# A nanobody meets a bacterial nucleotidyltransferase domain

A lone tryptophan sits on a helix of our target, a bacterial nucleotidyltransferase domain-containing protein. It shares the binding site with several tyrosines, a few charged side chains and a stretch of strand. Our binder is a 124-residue nanobody.

Target sequence: MKRSNEHIKSKVKQILETVAPNARILLYGSRARGDAKSDSDWDLLVILNKEKIEPSDYELISYPIYELGWEIGEQFSVKLYSKAEWKKRSFTPFYKNVEREAVIL

Starting nanobody: QVQLQESGGGLVQAGGSLRLSCAASGRLVLIKAMGWFRQAPGKEREFVAAVSWRGGSTYYADSVKGRFTISRDNAKNTVFLQMNSLKPEDTAVYYCAGSANDDEDFSEEDYLYWGKGTQVTVSS

This is the structural model for those sequences.
């Protein structure tokens, strides 16, 4: 039972809008570029509107996405940053790659 | 929750070896990288070594490169630090740390899960 990419994006967005309201949700990597294989990860970046990420944020935000992955047979990779932490990384290759390829969900 | 437990610390003579272990338990899917930091008395905590789950990449501080080896077990819930050719300046409390982001810069601020530490003492 394969789900469409649009269905998967919709479920991710639904969960994140509930657990991380007002967060900026970005899809990057091969799923954003359009060169993903069937077993490729869904690479997600979630930028929170708060000053600092805390361990509880991973429990409340990232874990439900991993639970979705188990439920639907997909592999998710979730990165969390605050706005400030993300901005600090503006000179990194990762930041530049995301800015070039990411899709806003 | 994620919990980290170090073991394997102790007293060793200079030139000797120790193997540290770190067992992770709880919501392990949240761990994307694990590493070791150390803090000597009166000094700031410093990065020692890390391994990323994705791709299995390893990183080492310059001060330990060639002497220390980080590895993980097949079950992927235990990480080891093999410390060879130990020097008195390696004396420190060694902390196991876990990151929920698998980025490659291995900065201390990305590590939000920490063990309580294990003492390593290297006598001259």
């Amino acid at each position: 039972m394969k789900r469409s990419n649009e269905h998967i994006k919709s479920k991710v967005k639904q969960i994140l809008e509930t657990v991380a309201p007002n967060a900026r949700i970005l899809l990057y990597g091969s799923r954003a570029r359009g060169d993903a294989k069937s077993d490729s990860d869904w690479d997600l970046l979630v930028i929170l509107n708060k000053e600092k990420i805390e361990p509880s944020d991973y429990e409340l935000i990232s874990y439900p996405i991993y639970e979705l992955g188990w439920e639907i047979g997909e592999q998710f990779s979730v990165k969390l940053y605050s706005k400030a932490e993300w901005k600090k990384r503006s000179f990194t290759p990762f930041y530049k790659n995301v800015e070039r390829e990411a899709v806003i969900l | 929750q994620v919990q980290l437990q170090e073991s394997g610390g102790g007293l060793v003579q200079a030139g000797g070896s120790l193997r540290l272990s770190c067992a992770a338990s709880g919501r392990l899917v949240l761990i994307k990288a694990m590493g070791w930091f150390r803090q000597a008395p009166g000094k700031e905590r410093e990065f020692v070594a890390a391994v990323s789950w994705r791709g299995g990449s390893t990183y080492y501080a310059d001060s330990v490169k060639g002497r220390f080896t980080i590895s993980r077990d097949n079950a992927k819930n235990t990480v080891f630090l093999q410390m060879n050719s130990l020097k008195p300046e390696d004396t420190a409390v060694y902390y196991c740390a876990g990151s929920a982001n698998d980025d490659e810069d291995f900065s201390e601020e990305d590590y939000l899960y920490w063990g309580k530490g294990t003492q390593v003492t290297v006598s001259s």

Every structure and outcome here comes from computation, with nothing measured in the lab. Numbering runs sequentially along each chain and follows no antibody scheme.

The starting nanobody reaches the target mainly through its three binding loops. CDR1 lies against a tyrosine-rich helix, CDR2 meets a pair of aspartates, and CDR3 spans helix and strand. Each design applies script-chosen substitutions to the current lead, meaning the best nanobody so far. Substituted residues always belong to the binder.

## Design 1

Q: Ala100 rests on target Tyr58, and Glu109 forms a salt bridge with target Lys88. If we swap in Ala100Val and Glu109Gln, does the binder hold on any differently?

A: Yes, it is predicted to lose hold, so the starting nanobody remains the current lead. No reliable bound structure emerges. Branched valine may fit awkwardly, or the missing charge may matter.

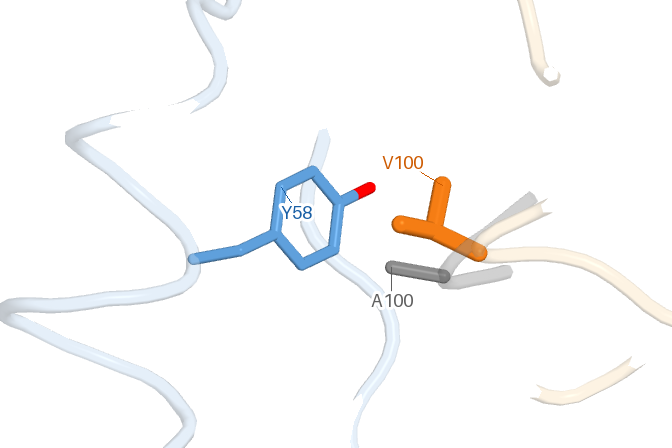
Ala100Val beside target Tyr58, with the old side chain in gray, the new one in orange and the target in blue. Throughout, dashed lines are the polar contacts of just the one model drawn; the description keeps to bonds found in a majority of the models.

## Design 2

Q: Lys32 lies against target Tyr66, Ala100 against target Tyr58, and Leu112 against target Ile53, Glu54, Pro55 and Tyr58. Tyr113 only grazes the helix. Do Lys32Gln, Ala100Met, Leu112Phe and Tyr113His make the binder stick better?

A: Yes, predicted binding improves, and all four enter the current lead. Gln32 hydrogen-bonds to target Tyr66, Met100 and Phe112 both cover target Pro55 and Tyr58, and His113 makes no lasting contact. Larger nonpolar side chains plausibly suit those two rings, outweighing contacts lost by binder Gln1, Arg27 and Val29, though no single substitution can claim the gain.

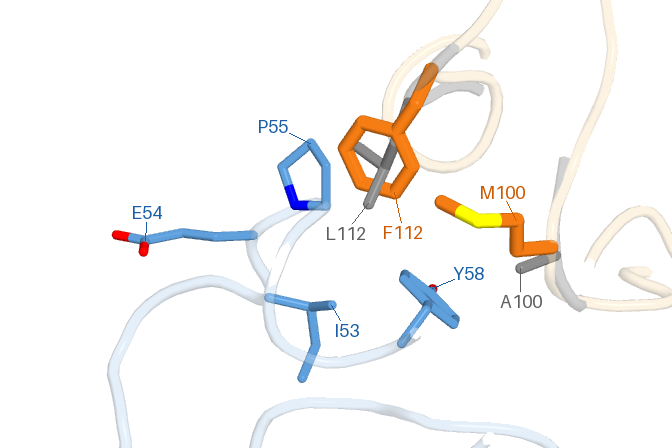
Leu112Phe and Ala100Met with target Ile53, Glu54, Pro55 and Tyr58.

## Design 3

Q: Arg27 pairs with target Glu59 and Asp105 with target Arg89. Leu30 nestles among the helix tyrosines, while Asn101 hydrogen-bonds to the target's Tyr58 and Leu80 backbone. Do Arg27Lys, Leu30Ser, Asn101Trp and Asp105Thr weaken or strengthen the grip?

A: They sharply weaken the predicted grip, and the current lead stays. The binder cannot be placed with confidence. Serine may leave leucine's space unfilled, and tryptophan is unlikely to reproduce asparagine's hydrogen bonds.

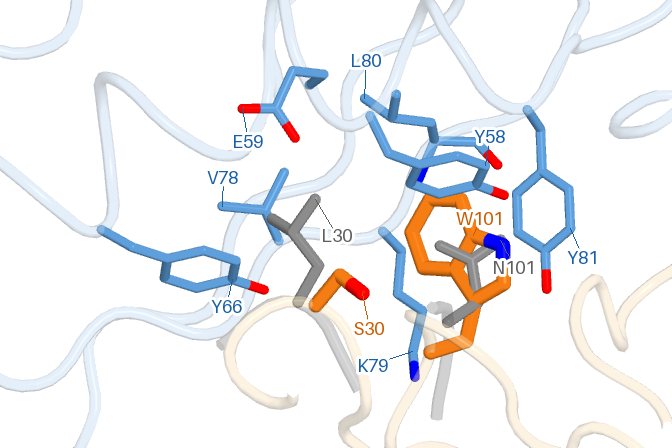
Asn101Trp and Leu30Ser laid onto the earlier design's pose, near target Tyr58, Tyr66, Lys79 and Leu80.

## Design 4

Q: Arg54 contacts the target's Asp41, Ser77 and Phe76 backbone, and Met100 covers target Pro55 and Tyr58. What happens to affinity with Arg54Leu and Met100Arg?

A: Predicted affinity falls steeply, so neither is kept. There is no dependable structure to inspect, but leucine cannot make arginine's polar contacts, and a charge at position 100 may suit the nonpolar patch poorly.

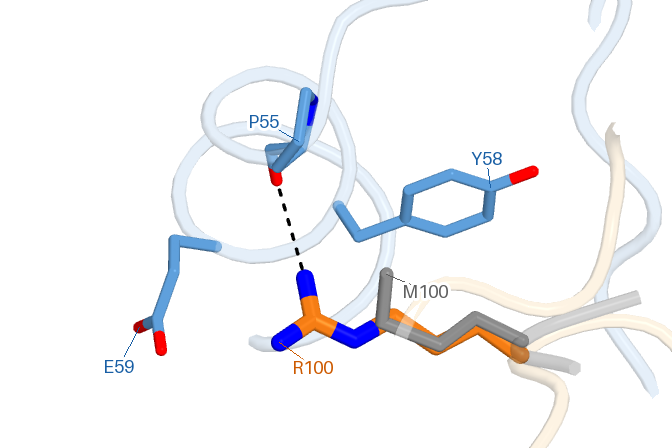
Met100Arg with target Pro55, Tyr58 and Glu59.

## Design 5

Q: Ala33 has no regular partner on the target, and Ser107 just brushes target Arg89. Do Ala33Met and Ser107Tyr make the association less stable?

A: No, the modelled association becomes more stable, and both join the current lead. Tyr107 now lies against target Arg89, and a like-charge encounter between binder Glu109 and target Glu85 disappears. Aromatic rings pair well with arginine's flat, charged end, which may explain the gain. Met33 still makes no steady contact but could help indirectly.

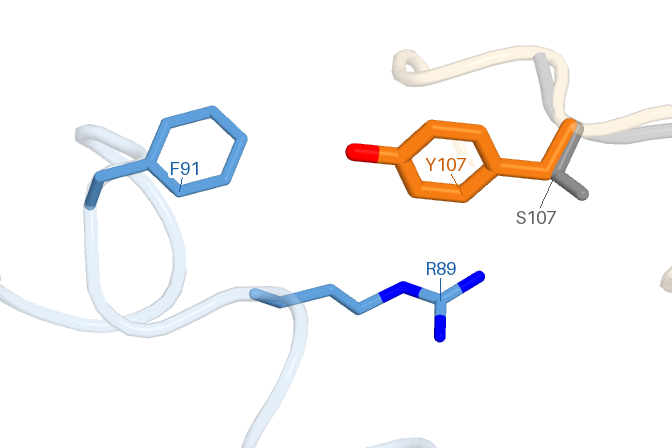
Ser107Tyr with target Arg89 and Phe91.

## Design 6

Q: Asp102's backbone bonds to target Lys79, and Asp103 engages target Tyr81 and Arg89. Tyr107 leans on that arginine, and Phe112 on target Pro55 and Tyr58. What's the verdict on Asp102Ser, Asp103Glu, Tyr107Asn and Phe112Tyr?

A: Unfavorable: predicted binding is weaker, and the current lead stands. Ser102 adds a hydrogen bond to target Lys79 and Tyr112 keeps its packing, but Glu103 and Asn107 hardly reach the target. Their lost hold on Arg89 is a likely cost.

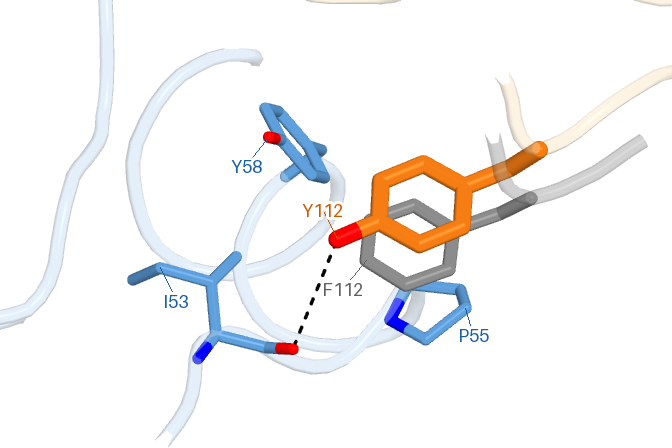
Phe112Tyr with target Ile53, Pro55 and Tyr58.

## Design 7

Q: Asn101 sits against target Tyr58 and Lys79, hydrogen-bonding to that tyrosine and the Leu80 backbone. Asp110 pairs with target Arg89. Do Asn101Ser and Asp110Glu change the binder's hold?

A: Yes, the computed hold is far weaker, and both are dropped. Glu110 preserves the salt bridge, whereas Ser101 merely grazes target Tyr58. Despite new contacts from binder Gln32 and Asp102, the likeliest reading is that serine is too short to link helix and strand.

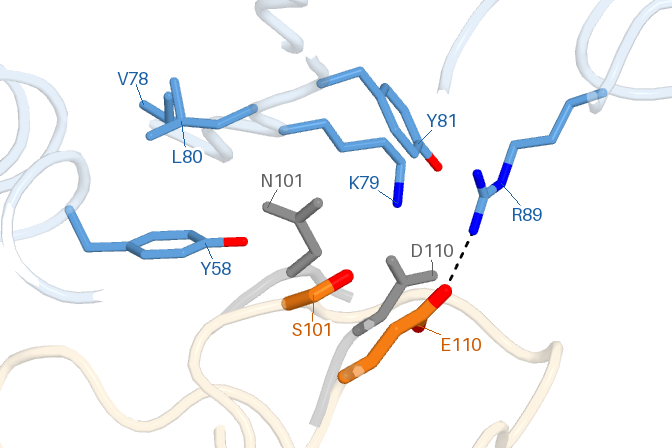
Asn101Ser and Asp110Glu with target Tyr58, Lys79, Leu80 and Arg89.

## Design 8

Q: Arg27 forms a salt bridge with target Glu59, while Leu30 touches target Tyr58, Glu59, Ser62, Tyr63 and Tyr66. Do Arg27Ser and Leu30Phe help the binder stick?

A: No, predicted binding is much worse, leaving the current lead in place. The model finds no convincing arrangement. Serine gives up the charge, and phenylalanine's rigid ring may crowd the space leucine occupies.

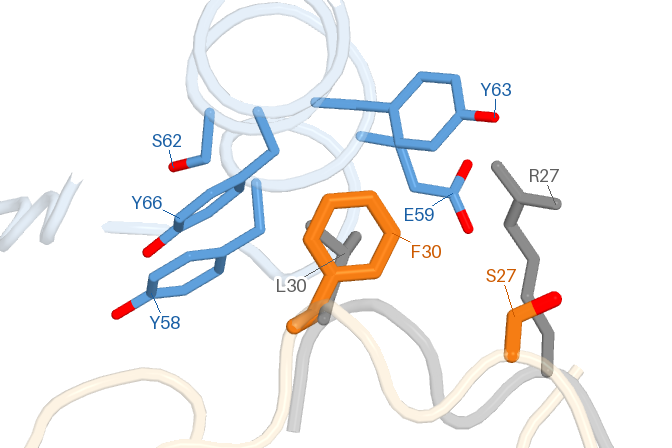
Leu30Phe and Arg27Ser with target Tyr58, Glu59, Ser62, Tyr63 and Tyr66.

## Design 9

Q: Asn101 links target Tyr58 and Leu80, while Asp103, Tyr107 and Asp110 gather around target Arg89. Do Asn101Pro, Asp103Gly, Tyr107Trp and Asp110Glu loosen or tighten the grip?

A: The modelled grip loosens greatly, and none is retained. The bound position is uncertain. Proline and glycine both remove polar side chains, and they may also reshape CDR3, since one restricts the backbone and the other frees it.

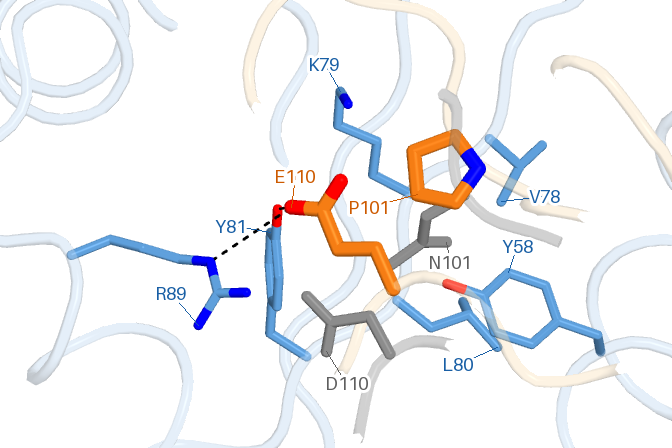
Asn101Pro and Asp110Glu with target Tyr58, Leu80, Tyr81 and Arg89.

## Design 10

Q: Val29 rests on target Tyr63 and Trp70. Asp103 hydrogen-bonds to target Tyr81 and pairs with target Arg89. How does affinity respond to Val29Thr and Asp103Asn?

A: Computed affinity falls, so the current lead is unchanged. Thr29 only skims target Tyr63, and Asn103 keeps the hydrogen bond but loses the salt bridge. Both substitutions roughly preserve shape, suggesting that nonpolar character at 29, charge at 103, or both matter.

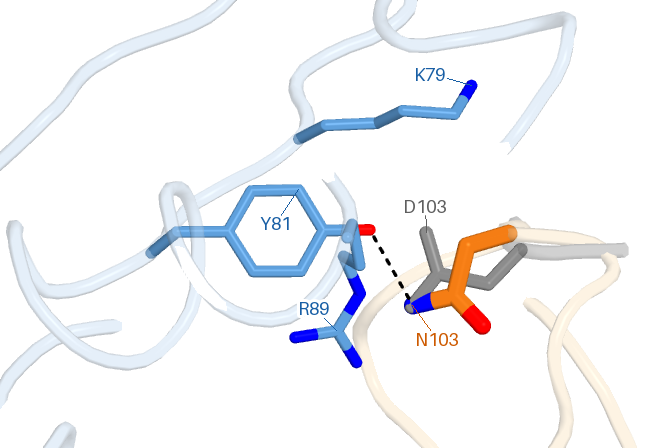
Asp103Asn with target Lys79, Tyr81 and Arg89.

## Design 11

Q: Arg54 bonds to target Asp41, Gln75 and Phe76, and Asn101 to target Tyr58 and Leu80. Asp103 and Asp105 pair with target Arg89. Do Arg54Gln, Asn101Asp, Asp103Glu and Asp105Glu destabilize the association?

A: Yes, it is predicted to be far less stable, and all four are discarded. No trustworthy structure results. Aspartate lacks asparagine's side-chain hydrogen-bond donor, and the longer glutamates may misplace their charges.

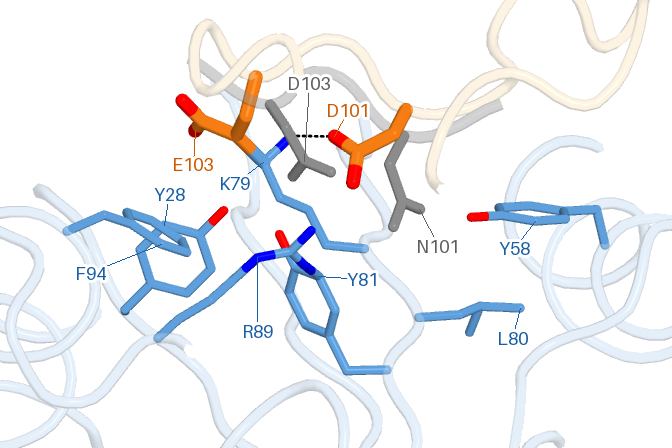
Asn101Asp and Asp103Glu with target Tyr58, Lys79, Leu80, Tyr81 and Arg89.

## Design 12

Q: Arg54 pairs with target Asp41, Asp103 and Asp105 pair with target Arg89, and Phe112 covers target Pro55 and Tyr58. What's the binding verdict on Arg54Tyr, Asp103Ser, Asp105Gln and Phe112Ser?

A: Strongly unfavorable in the prediction, so the current lead stays. Tyr54 and Ser112 lose steady contact, Ser103 and Gln105 scarcely touch the target, and binder Met100 slips off target Pro55. Losing salt bridges and packing together probably outweighs new contacts with target Tyr66 and Ser77.

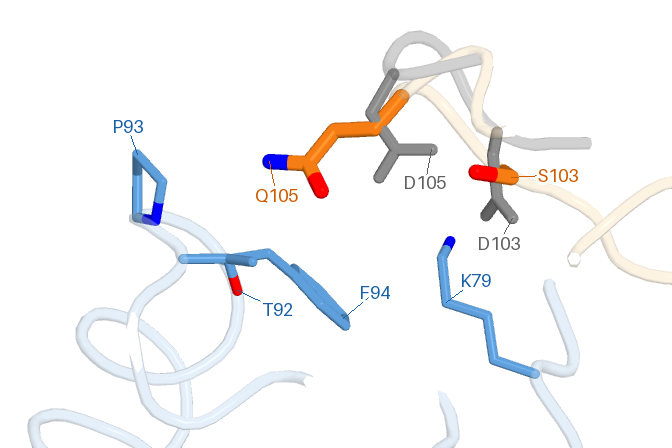
Asp105Gln and Asp103Ser near target Lys79, Thr92, Pro93 and Phe94, with the old binder laid onto the new pose.

## Design 13

Q: Val29 touches target Tyr63 and Trp70, and Asp103 bonds to target Tyr81 and Arg89. With Val29Thr and Asp103Ile, does the binder hold on differently?

A: Yes, its predicted hold weakens, and neither is carried forward. This time Thr29 keeps both aromatic contacts, while Ile103 trades aspartate's bonds for packing against target Lys79. As in design 10, the missing salt bridge is a suspect, though both designs also carry threonine.

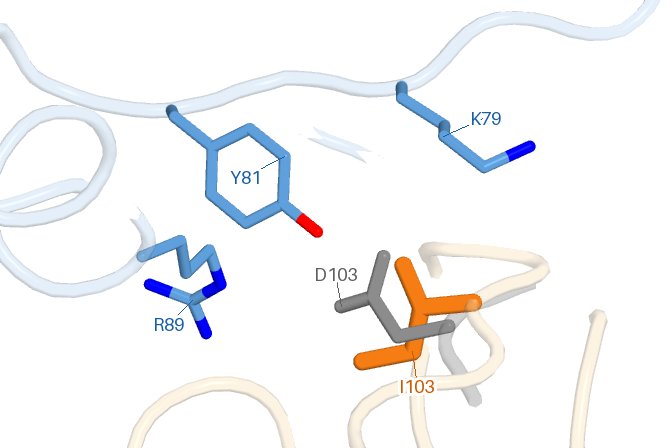
Asp103Ile with target Lys79, Tyr81 and Arg89.

## Design 14

Q: Leu30 sits among the helix tyrosines, while Asn101, Asp102 and Asp103 bond to target Leu80, Lys79 and Tyr81, respectively. Do Leu30Met, Asn101Lys, Asp102Gln and Asp103Gln improve binding?

A: No, computed binding is far worse, and the current lead remains. The model settles on no clear complex. Removing two acids and adding a lysine may make CDR3 a poor partner for the target's positive Lys79 and Arg89.

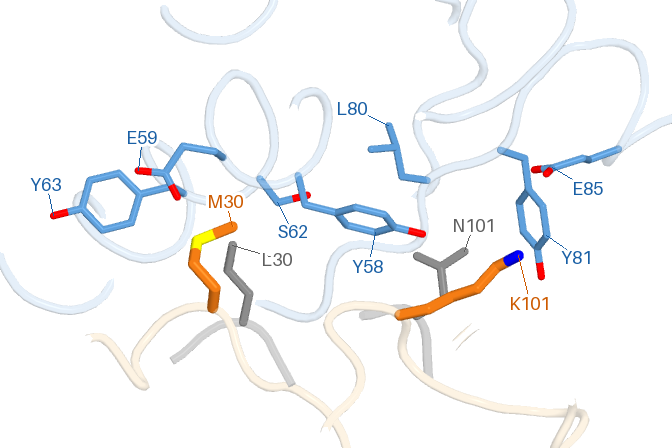
Leu30Met and Asn101Lys with target Tyr58, Tyr63, Leu80 and Glu85.

## Design 15

Q: Asp105 pairs with target Arg89, and Phe112 lies over target Pro55 and Tyr58. Do Asp105Ala and Phe112Leu weaken or strengthen the grip?

A: They greatly weaken the expected grip, so both are set aside. No contacts can be read reliably. Leucine makes contacts here in the starting nanobody, which hints that the lost charge matters, but giving up the aromatic ring could hurt too.

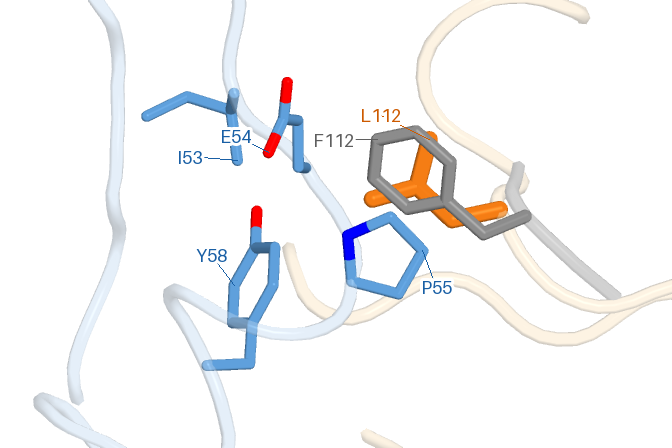
Phe112Leu with target Ile53, Glu54, Pro55 and Tyr58.

## Design 16

Q: Arg27 pairs with target Glu59, and Leu30 fits among target Tyr58, Tyr63 and Tyr66. Where does affinity go with Arg27Ser and Leu30Val?

A: Predicted affinity drops sharply, and we keep the current lead. The binder's placement is unresolved. Valine may be too short to fill leucine's space, although Arg27Ser, shared with design 8, could account for both results.

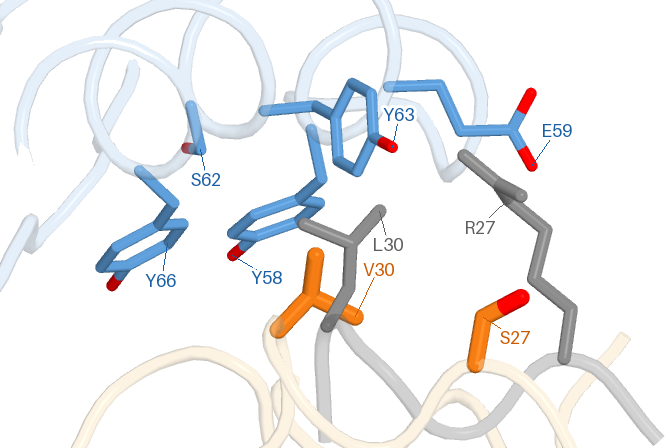
Leu30Val and Arg27Ser with target Tyr58, Glu59, Ser62, Tyr63 and Tyr66.

## Design 17

Q: Asp102 bonds to target Lys79, and Asp103 to target Tyr81 and Arg89. Tyr107 rests on that arginine, while Glu109 grazes target Lys88. Do Asp102Val, Asp103Phe, Tyr107Thr and Glu109Asn make the association less stable?

A: Yes, much less stable in the model, and none is kept. Phe103 lies against target Tyr81 without aspartate's polar bonds, Val102 only brushes target Lys79, and Thr107 and Asn109 have no lasting partners. Stripping acids from the loop probably suits this basic surface poorly.

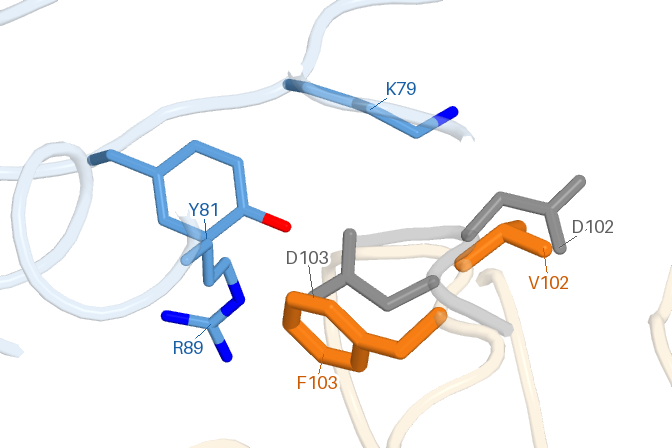
Asp103Phe and Asp102Val with target Lys79, Tyr81 and Arg89.

## Design 18

Q: Val29 and Leu30 cover the target's aromatic helix, Arg54 pairs with target Asp41, and Asp102 bonds to target Lys79. What's the verdict on Val29Ile, Leu30Asp, Arg54Lys and Asp102Gly?

A: Unfavorable: predicted binding is far weaker, and the current lead holds. No credible bound structure appears. Burying aspartate among tyrosine rings is a plausible cost, though the other substitutions may contribute.

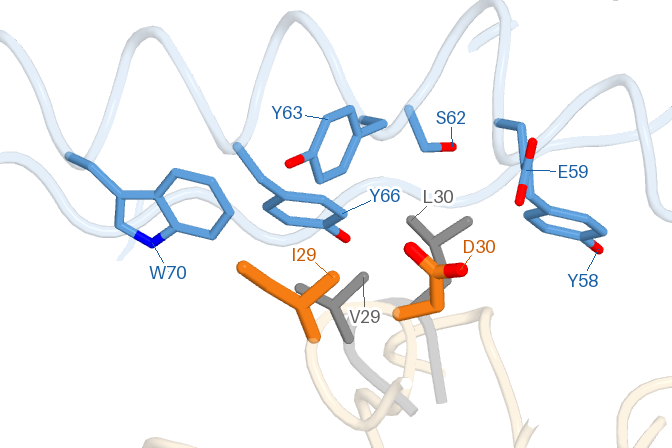
Leu30Asp and Val29Ile with target Tyr58, Glu59, Tyr63, Tyr66 and Trp70.

## Design 19

Q: Ser99 and Glu108 sit in CDR3 without consistently touching the target. If we swap in Ser99Ala and Glu108Pro, does the binder hold on any differently?

A: Yes, it is predicted to hold on better, and both enter the current lead. Neither new residue steadily touches the target, so contacts do not explain the gain. One possibility is that the pair favors the loop's bound shape.

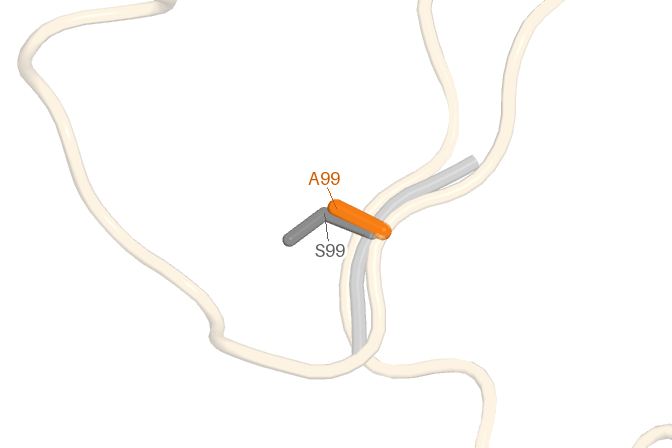
Ser99Ala, with no target residue close enough to be drawn.

## What this target wants from a binder

Design 19 is the best overall, with a confidently modelled interface and far better predicted binding than the start. It carries Lys32Gln, Ala33Met, Ser99Ala, Ala100Met, Ser107Tyr, Glu108Pro, Leu112Phe and Tyr113His.

Final nanobody: QVQLQESGGGLVQAGGSLRLSCAASGRLVLIQMMGWFRQAPGKEREFVAAVSWRGGSTYYADSVKGRFTISRDNAKNTVFLQMNSLKPEDTAVYYCAGAMNDDEDFYPEDYFHWGKGTQVTVSS

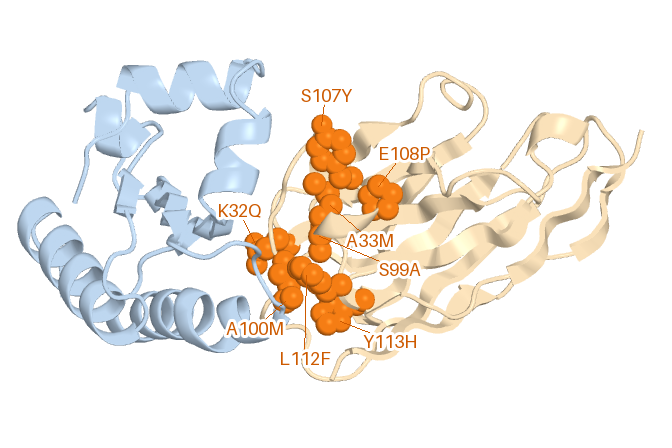
The whole final complex, with the target in pale blue, the binder in pale orange and side chains that differ from the start as orange spheres.

Because substitutions always come in groups here, preferences at single positions are inferences. Along the target's aromatic helix, the predictions favor well-fitted nonpolar side chains: Val29 against target Tyr63 and Trp70, Leu30 among the tyrosines, and Met100 and Phe112 over target Pro55 and Tyr58.

For polar contacts, they favor Asn101 reaching the target's Leu80 backbone, Arg54 reaching its Phe76 backbone, and Arg27 pairing with its Glu59. The basic patch calls for acids, with Asp102 facing target Lys79 and Asp103, Asp105 and Asp110 surrounding target Arg89. Tyr107 may help there, although its packing is not among the final contacts.

The predictions argue against replacing binder Leu30, Asn101, Arg27 or Arg54, since every design that does so fares far worse. They also disfavor neutralizing or lengthening the binder's Asp103 and Asp105, and putting charged or small polar side chains at its nonpolar positions 30, 100 and 112.